Interviewer: The target is a predicted nucleotidyltransferase from Sulfobacillus thermosulfidooxidans, and the binder is a nanobody.
Target sequence: MLHPVIVQHLDALRALCEQEQISQCVIFGSATRTDFRAGISDVDIIVTFEPDQVVTAFRLSRLAQTISQIVGHSVDLHTWSEIHPKIQSIIKRNGVTIFERRAG
Starting nanobody, numbered like the target by simple count along the chain: QVQLQESGGGLVQAGGSLRLSCAASGITLSKYLMAWYRQTPGKQRERIAIILTNGYTIYVDSVKGRFTISRDDAKNTMYLQMNSLIPEDTAVYYCNLNNPGYRETEEFWGRGTQVTVSS

Backbone model:
Amino acid sequence: MLHPVIVQHLDALRALCEQEQISQCVIFGSATRTDFRAGISDVDIIVTFEPDQVVTAFRLSRLAQTISQIVGHSVDLHTWSEIHPKIQSIIKRNGVTIFERRAG
Amino acid sequence: QVQLQESGGGLVQAGGSLRLSCAASGITLSKYLMAWYRQTPGKQRERIAIILTNGYTIYVDSVKGRFTISRDDAKNTMYLQMNSLIPEDTAVYYCNLNNPGYRETEEFWGRGTQVTVSS
């Protein structure tokens, strides 16, 4: 379940994913639980870009700032390769996928 | 006292264009996340275009490539240029200012302007 503070901006977040050539966006951590503290908690997000995209630290930083402005919270933005495999399993089970591009 | 006033709506043929304006008083637009919403009868209000404080724009798929949101800070006015209009674009269009936050979001709405696209 996704915190209402985030739910109210899903339209903008999904549109941003389209514009930024993102193929998957997963929210995890406290924003998917009842212990999320509005105005205090960071929003943890994993993005995957389309295969032909160049992913730089600058691009990720700009994307995090853009999402942060939309949702009104600091955003910690990650890629799957940065996440320890044991934690990846937890995120795949408990995370909320808000955007996933369908093939074709 | 904050007031948002939309103008530029009306009746237009399919394929035509309209430019909507949202003039603000009592508030500085550039401090806010600015958006256009639209609502058709029986449906929830839909946010279709956003301009962030740094000028970054976001559009939903149904309008991307046809609509352009912009602002003129000197005139304290936001615009929506709508091209290649189709009957499905018929709706009441609202301007919105938002300063998103977790606790108390500052949000302002215009009264809306009707856009009707005839086939």
Every structure and every outcome we discuss is a computer prediction; none of it was measured in an assay. The first mutant makes two changes, T to I at position 53 and N to D at position 54. What do the old residues touch?

Designer: T53 hydrogen-bonds to the target's Q69 through both its backbone and its side chain, while N54 only grazes Q69. The pair is computed to be favorable, so both changes go into the parent. I53 keeps just the backbone bond, and D54 now grips Q69 with backbone and side chain. A likely reason is that the polar contact moves to 54, but the two changes can't be separated.

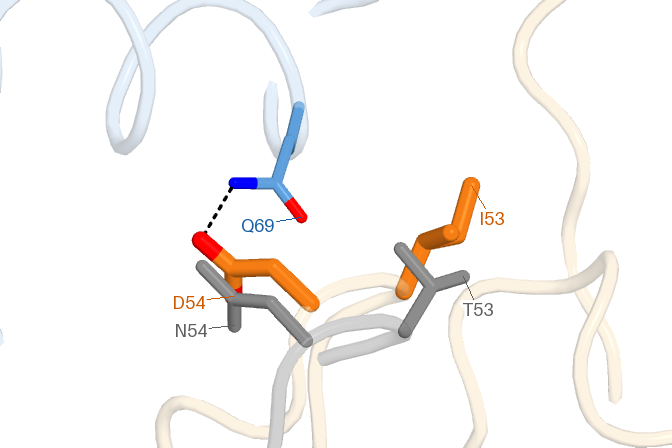
T to I at 53 and N to D at 54, with the old side chains gray, the new ones orange and the target's Q69 blue. Only one of the repeated predictions is pictured each time, with dashes for its possible hydrogen bonds; the text counts only contacts that most of the models share.

Interviewer: Next, L to N at position 33 together with D to H at position 54.

Designer: L33 sits in the first loop, lightly touching the target's Q69 and I70, and D54 is the residue just described. Predicted binding is strongly reduced, and the parent stays as it was. N33 does gain a side-chain hydrogen bond to the backbone of Q69, but H54 merely rests against Q69, and I53 loses its backbone bond there. The lost hydrogen bonds probably outweigh the new one.

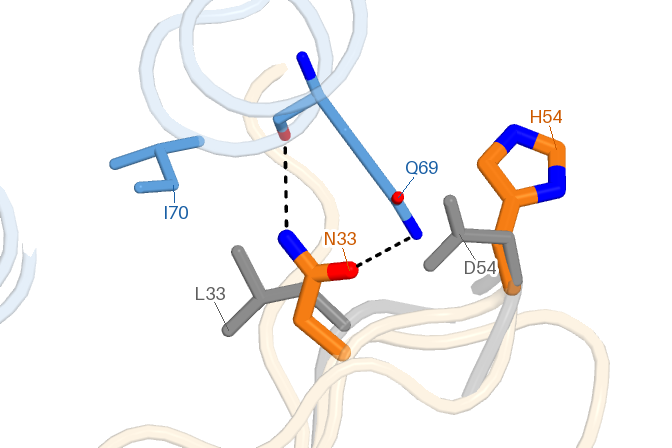
L to N at 33 and D to H at 54, near the target's Q69 and I70.

Interviewer: What about I to Q at position 58 with P to F at position 100?

Designer: I58 is buried against the target's A15, L16 and I70. P100, in the third loop, lies loosely along Q69 to G72. By the score this mutant is far inferior, and the parent is kept. The prediction doesn't settle on a reliable placement, so there are no new contacts to read. Polar glutamine in a greasy spot is a plausible problem, though P100F could be equally to blame.

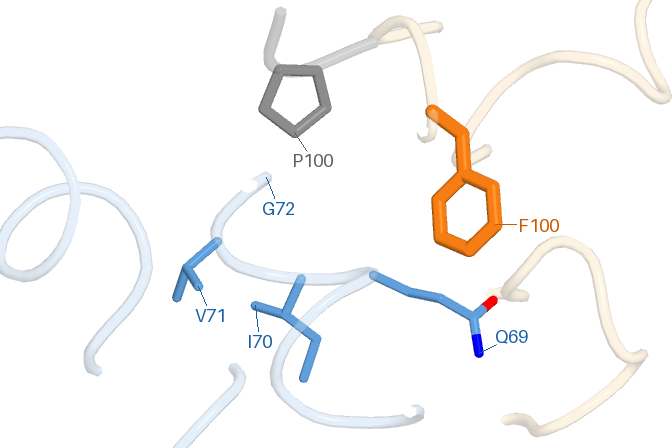
P to F at 100, laid onto the parent's pose, near the target's Q69, I70, V71 and G72.

Interviewer: Then a single change, T to S at position 57.

Designer: T57 holds the target's Q19 through its backbone. The change is computed to be unfavorable, by a plain margin, so T57 remains in the parent. S57 makes the same backbone bond, and the only listed loss is elsewhere: the binder's R47 no longer hydrogen-bonds to the target's H9. Nothing at position 57 itself explains the drop.

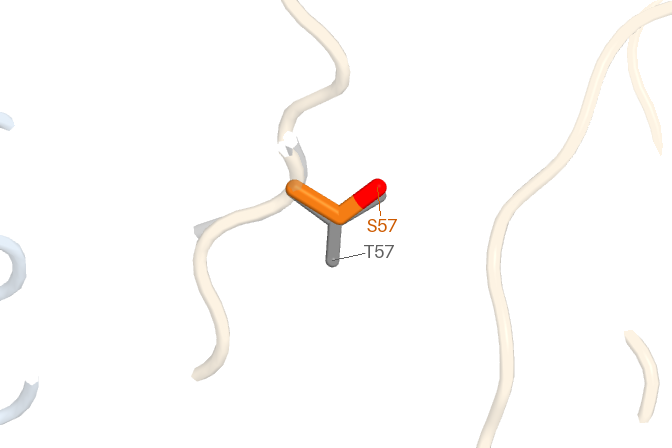
T to S at 57, where no target residue is close enough to be drawn.

Interviewer: The next mutant changes Y to R at position 102 and R to Y at position 103.

Designer: In the parent, Y102 rests on the target's G39, and R103 skims A38 and G39. The swap is superior by the score, and both changes are carried forward. R102 now pairs with G39 backbone to backbone, as does neighboring G101, and P100 reaches H9. Y103 has no steady contact of its own. The gain may come from the loop settling closer, but the contacts don't say which change matters.

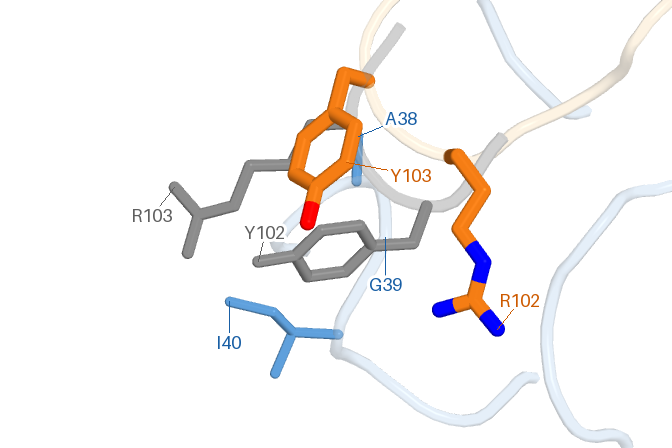
Y to R at 102 and R to Y at 103, near the target's A38, G39 and I40.

Interviewer: L to V at position 52?

Designer: L52 lies against the target's Q69 and I70. Predicted binding is improved, and V52 joins the parent. The smaller valine touches only Q69, yet G101 gains a backbone-to-backbone bond with the target's V71. Perhaps the slimmer side chain lets the third loop sit better; that is an inference.

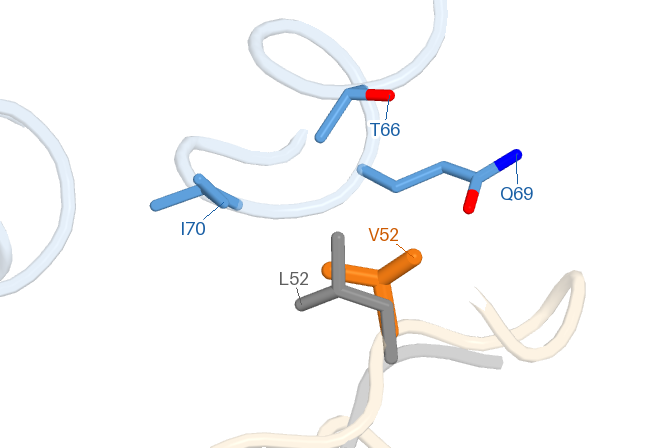
L to V at 52, near the target's T66, Q69 and I70.

Interviewer: Now position 54 again, D to N, on its own.

Designer: In the current parent, D54 forms a salt bridge with the target's R62 as well as its hydrogen bonds to Q69. The change is inferior by the score, and D54 stays. N54 keeps its bonds to Q69 and adds hydrogen bonds to Q65 and T66, but it has no charge to offer R62. That missing charge is the likeliest cause.

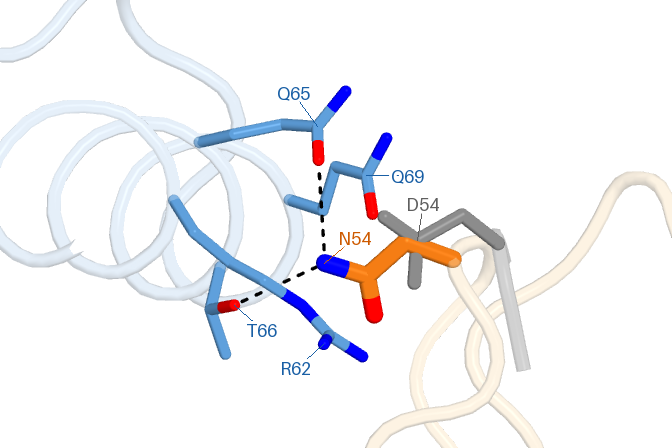
D to N at 54, near the target's R62, Q65, T66 and Q69.

Interviewer: And D to E at position 54, combined with R to S at position 102?

Designer: D54 has the contacts I just gave, and R102 now only brushes the target's V5 and Q8. This pair is computed to be unfavorable, so neither change is kept. E54 still bonds to Q69 and reaches Q65, but the salt bridge with R62 is gone even though the charge remains. The longer side chain may overshoot; S102, which touches nothing steadily, could also contribute.

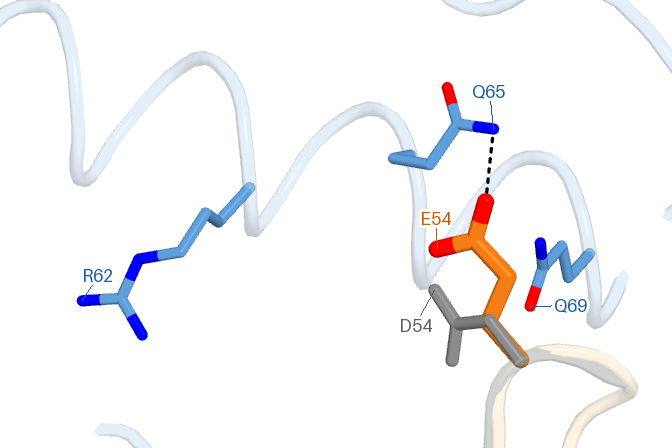
D to E at 54, near the target's R62, Q65 and Q69.

Interviewer: P to Y at position 100 with G to D at position 101.

Designer: P100 packs against the target's H9, I70, V71 and G72. G101 makes backbone bonds to G39, V71 and H73. Predicted binding falls a long way, and the parent is unchanged. Y100 just grazes G72, D101 holds nothing steadily, and R47 loses part of its grip. Bulk added at both positions probably pushes the loop away.

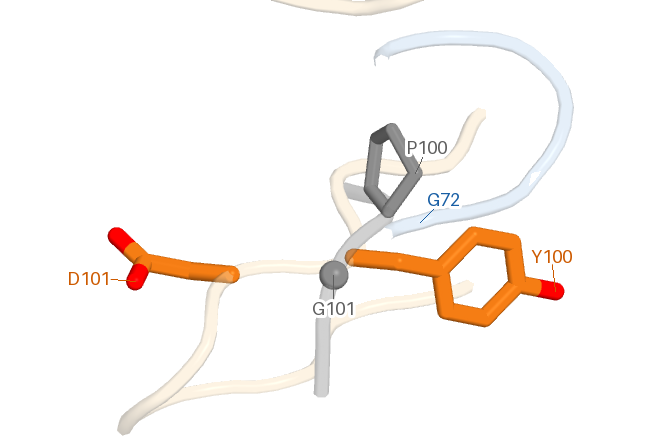
P to Y at 100 and G to D at 101, with the old binder laid onto the new pose, near the target's G72.

Interviewer: Y to W at position 56 and T to E at position 57?

Designer: Y56 packs on the target's L16 and T66 and hydrogen-bonds to Q19 and E20; T57 offers its backbone to Q19. By the score the double mutant is much inferior, and the parent holds. W56 leans on R62 and T66 but loses L16 and both hydrogen bonds, while E57 keeps its backbone bond. The larger ring system may not fit beside L16, though E57 can't be cleared.

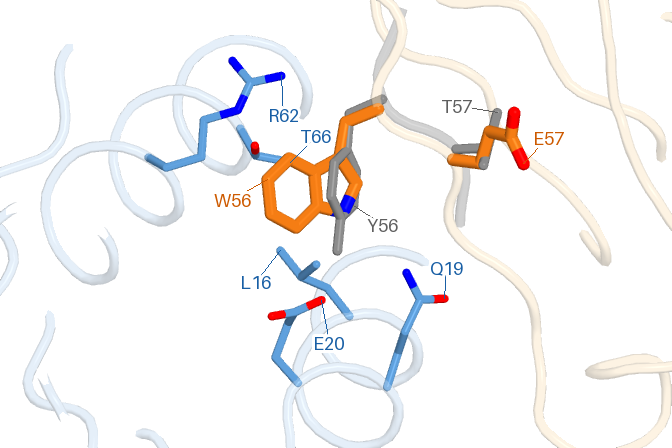
Y to W at 56 and T to E at 57, near the target's L16, Q19, E20, R62 and T66.

Interviewer: I to T at position 58 along with P to L at position 100.

Designer: These are the buried isoleucine against A15, L16 and I70 of the target, and the proline against H9, I70, V71 and G72. The mutant is computed to be highly unfavorable and is dropped. Its placement is too uncertain to list contacts. Threonine is smaller and more polar than isoleucine, which may leave that greasy spot poorly filled, but P100L is a second suspect.

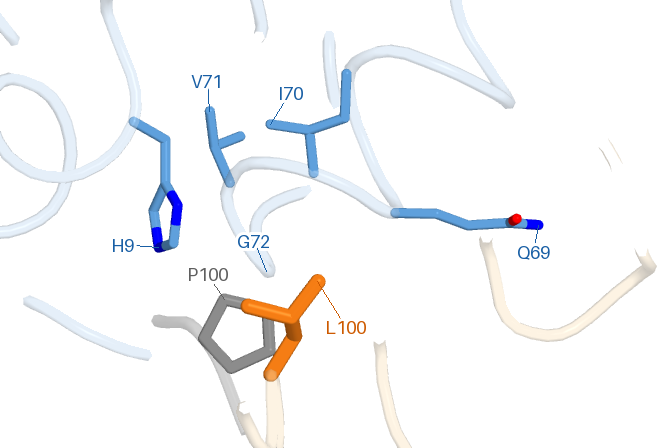
P to L at 100, laid onto the parent's pose, near the target's H9, Q69, I70, V71 and G72.

Interviewer: L to K at position 33 with G to W at position 101?

Designer: L33 lightly touches the target's H9, Q69 and I70, and G101 carries the backbone bonds to G39, V71 and H73. Predicted binding is greatly reduced; the parent stands. Here too the model gives no trustworthy pose. A large tryptophan where glycine sits close to the target is a reasonable suspect, with K33 unresolved.

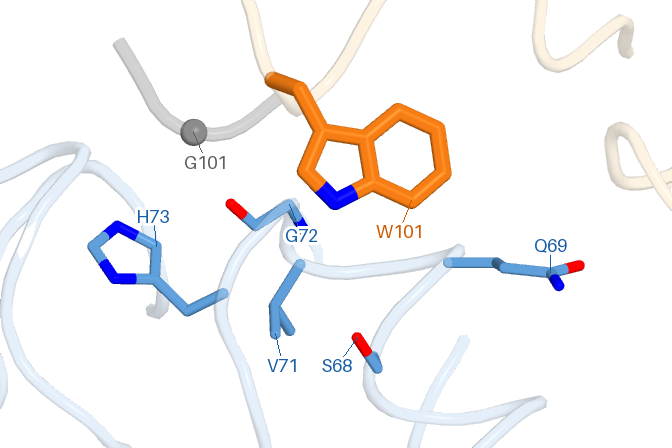
G to W at 101, laid onto the parent's pose, near the target's S68, Q69, V71, G72 and H73.

Interviewer: V back to L at position 52, plus Y to R at position 56.

Designer: V52 packs on the target's Q69, and Y56 has its contacts with L16, T66, Q19 and E20. The combination is far inferior by the score and isn't adopted. L52 regains T66, and R56 forms a salt bridge with E20, but R56 also sits near R62, a like charge, and no longer packs on L16. P100 and G101 lose contacts as well. Charge repulsion may be part of the cost.

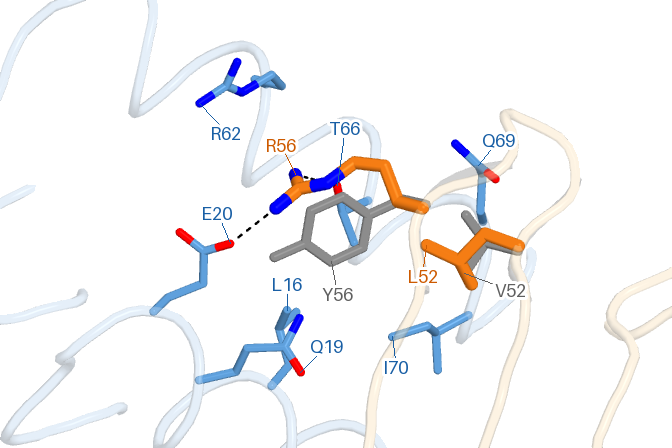
V to L at 52 and Y to R at 56, near the target's L16, Q19, E20, R62, T66, Q69 and I70.

Interviewer: I to L at position 58, alone this time.

Designer: I58 fills the space between the target's A15, L16 and I70. Predicted binding is reduced, though not drastically, and I58 stays. L58 keeps all three contacts and adds A12, while R47 comes off D11 and Y56 loses its bond to Q19. Leucine is as greasy and as large as isoleucine, so shape is the probable difference.

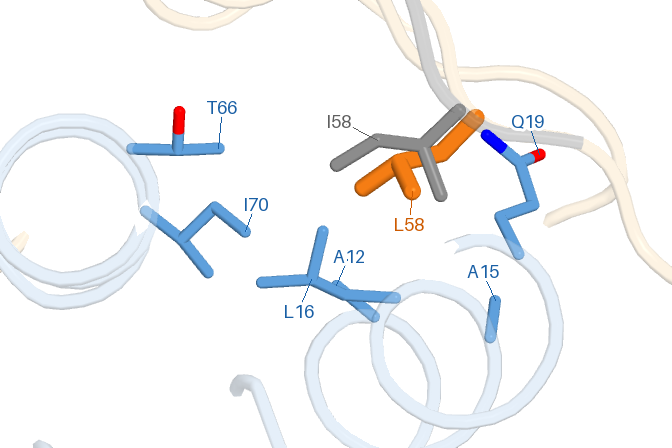
I to L at 58, near the target's A12, A15, L16, Q19, T66 and I70.

Interviewer: The same change at position 58, now with I to S at position 53?

Designer: I53 gives the target's Q69 a backbone hydrogen bond, and I58 is as before. This mutant is computed to be strongly unfavorable, a larger drop than L58 gives alone, so the parent is retained. S53 even adds a side-chain bond to Q69, but R47 loses contacts with Q8 and D11, and I50 comes off A12. The comparison suggests that S53 adds harm, which its own contacts don't explain.

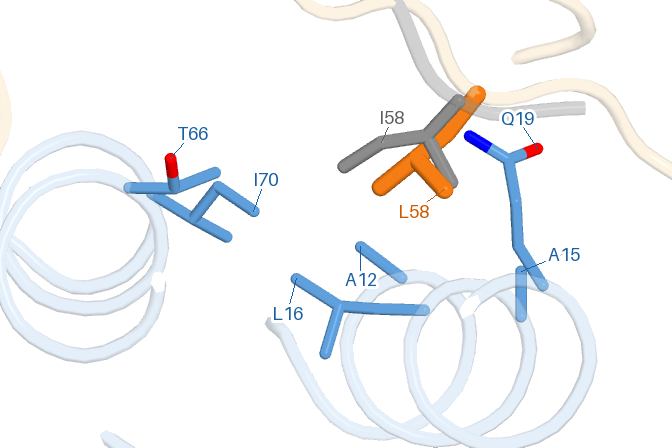
I to L at 58, in the mutant that also carries I to S at 53, near the target's A12, A15, L16, Q19, T66 and I70.

Interviewer: P to L at position 100 with G to E at position 101.

Designer: The old pair supplies the packing on H9, I70, V71 and G72 of the target and the backbone bonds to G39, V71 and H73. Predicted binding drops sharply, and neither change is kept. L100 and E101 both lack any steady contact with the target. Greasiness at 100 evidently isn't enough here, and E101's bulk and charge may be what lifts the loop.

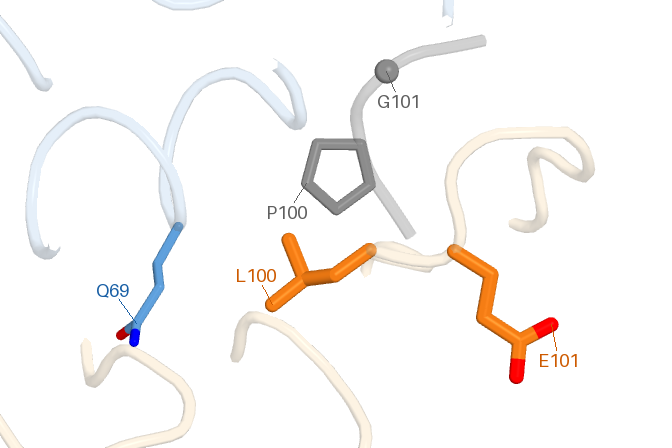
P to L at 100 and G to E at 101, with the old binder laid onto the new pose, near the target's Q69.

Interviewer: I to L at position 50?

Designer: I50 packs on the target's A12. The single change is far inferior by the score, and I50 remains. L50 only skims A12, although V52 gains I70. Since the two residues match in size and greasiness, shape again seems to matter, but so small a shift in contacts hardly accounts for so large a fall.

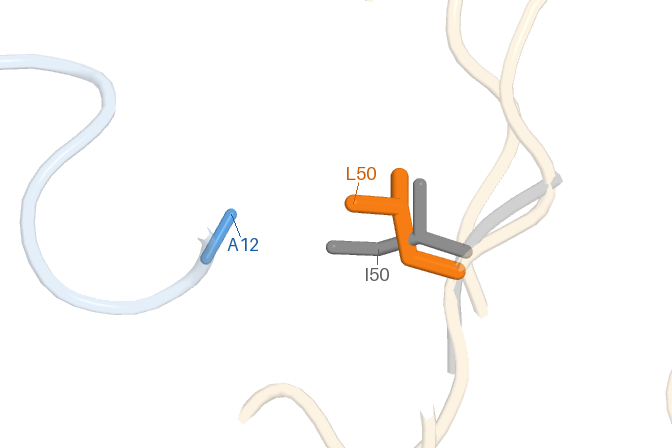
I to L at 50, near the target's A12.

Interviewer: Y to R at position 56 with G to S at position 101.

Designer: Y56 combines packing on L16 and T66 with hydrogen bonds to Q19 and E20, and G101 has its three backbone partners. The mutant is computed to be very unfavorable; the parent doesn't move. R56 bonds to T66 and to the backbone of R62, yet again lies close to R62's like charge. S101 keeps no steady contact, and P100 loses most of its packing. Either change could be responsible.

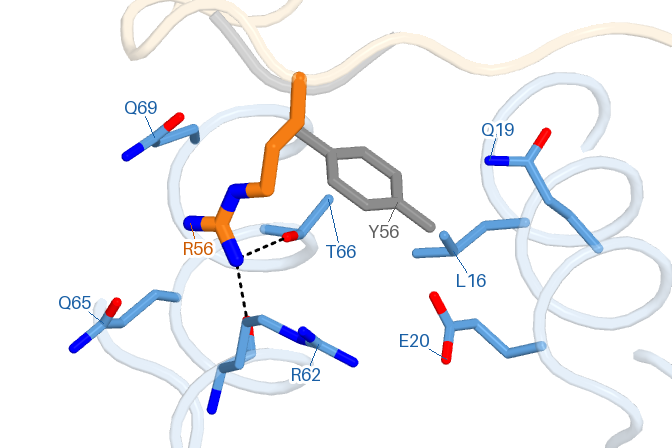
Y to R at 56, near the target's L16, Q19, E20, R62, Q65, T66 and Q69.

Interviewer: And Y to F at position 56?

Designer: This removes only the hydroxyl from the residue just described. Predicted binding is essentially unchanged, so the parent keeps Y56. F56 still packs on L16 and T66 but has no hydrogen bonds to Q19 or E20. The ring probably does most of the work.

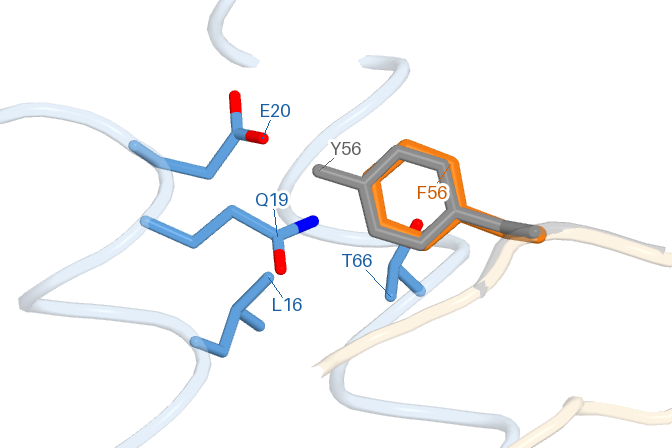
Y to F at 56, near the target's L16, Q19, E20 and T66.

Interviewer: So which design is the overall best?

Designer: The parent after L52V, which carries five changes: L to V at 52, T to I at 53, N to D at 54, Y to R at 102 and R to Y at 103. It is far superior to the start by the score, with a confident predicted interface.
Final sequence: QVQLQESGGGLVQAGGSLRLSCAASGITLSKYLMAWYRQTPGKQRERIAIIVIDGYTIYVDSVKGRFTISRDDAKNTMYLQMNSLIPEDTAVYYCNLNNPGRYETEEFWGRGTQVTVSS

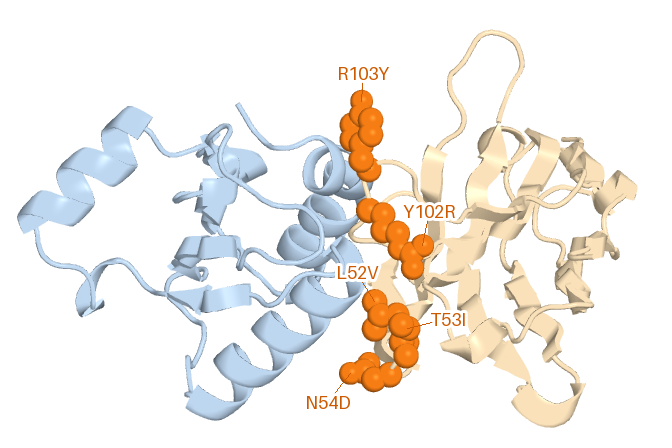
The whole final complex, target pale blue and binder pale orange, with the side chains that differ from the start as orange spheres.

Interviewer: What does this target want from a binder?

Designer: The predictions favor a greasy, well-shaped second loop against the target's helices. Isoleucine at 50 and 58 does better than leucine, and the polar replacements at 58 fared badly, though always alongside a change at 100. Valine suits 52. Position 56 wants an aromatic ring of modest size, tyrosine or phenylalanine; arginine and tryptophan did poorly, but only in pairs.

At 54, aspartate is favored, since it can meet both R62 and Q69. Asparagine alone is worse, and glutamate and histidine did no better in company. Threonine at 57 beats serine for reasons the contacts don't show. R47, never varied, pairs with the target's D11 and is worth keeping.

In the third loop, the predictions favor compact proline at 100 and glycine at 101, next to the target's G39 and V71 to H73. Every bulkier or charged substitute there fell far behind, though each was tested with a partner, so the blame is shared. The things to avoid are bulk in that loop, positive charge near R62, and polar side chains in the pocket formed by A15, L16 and I70.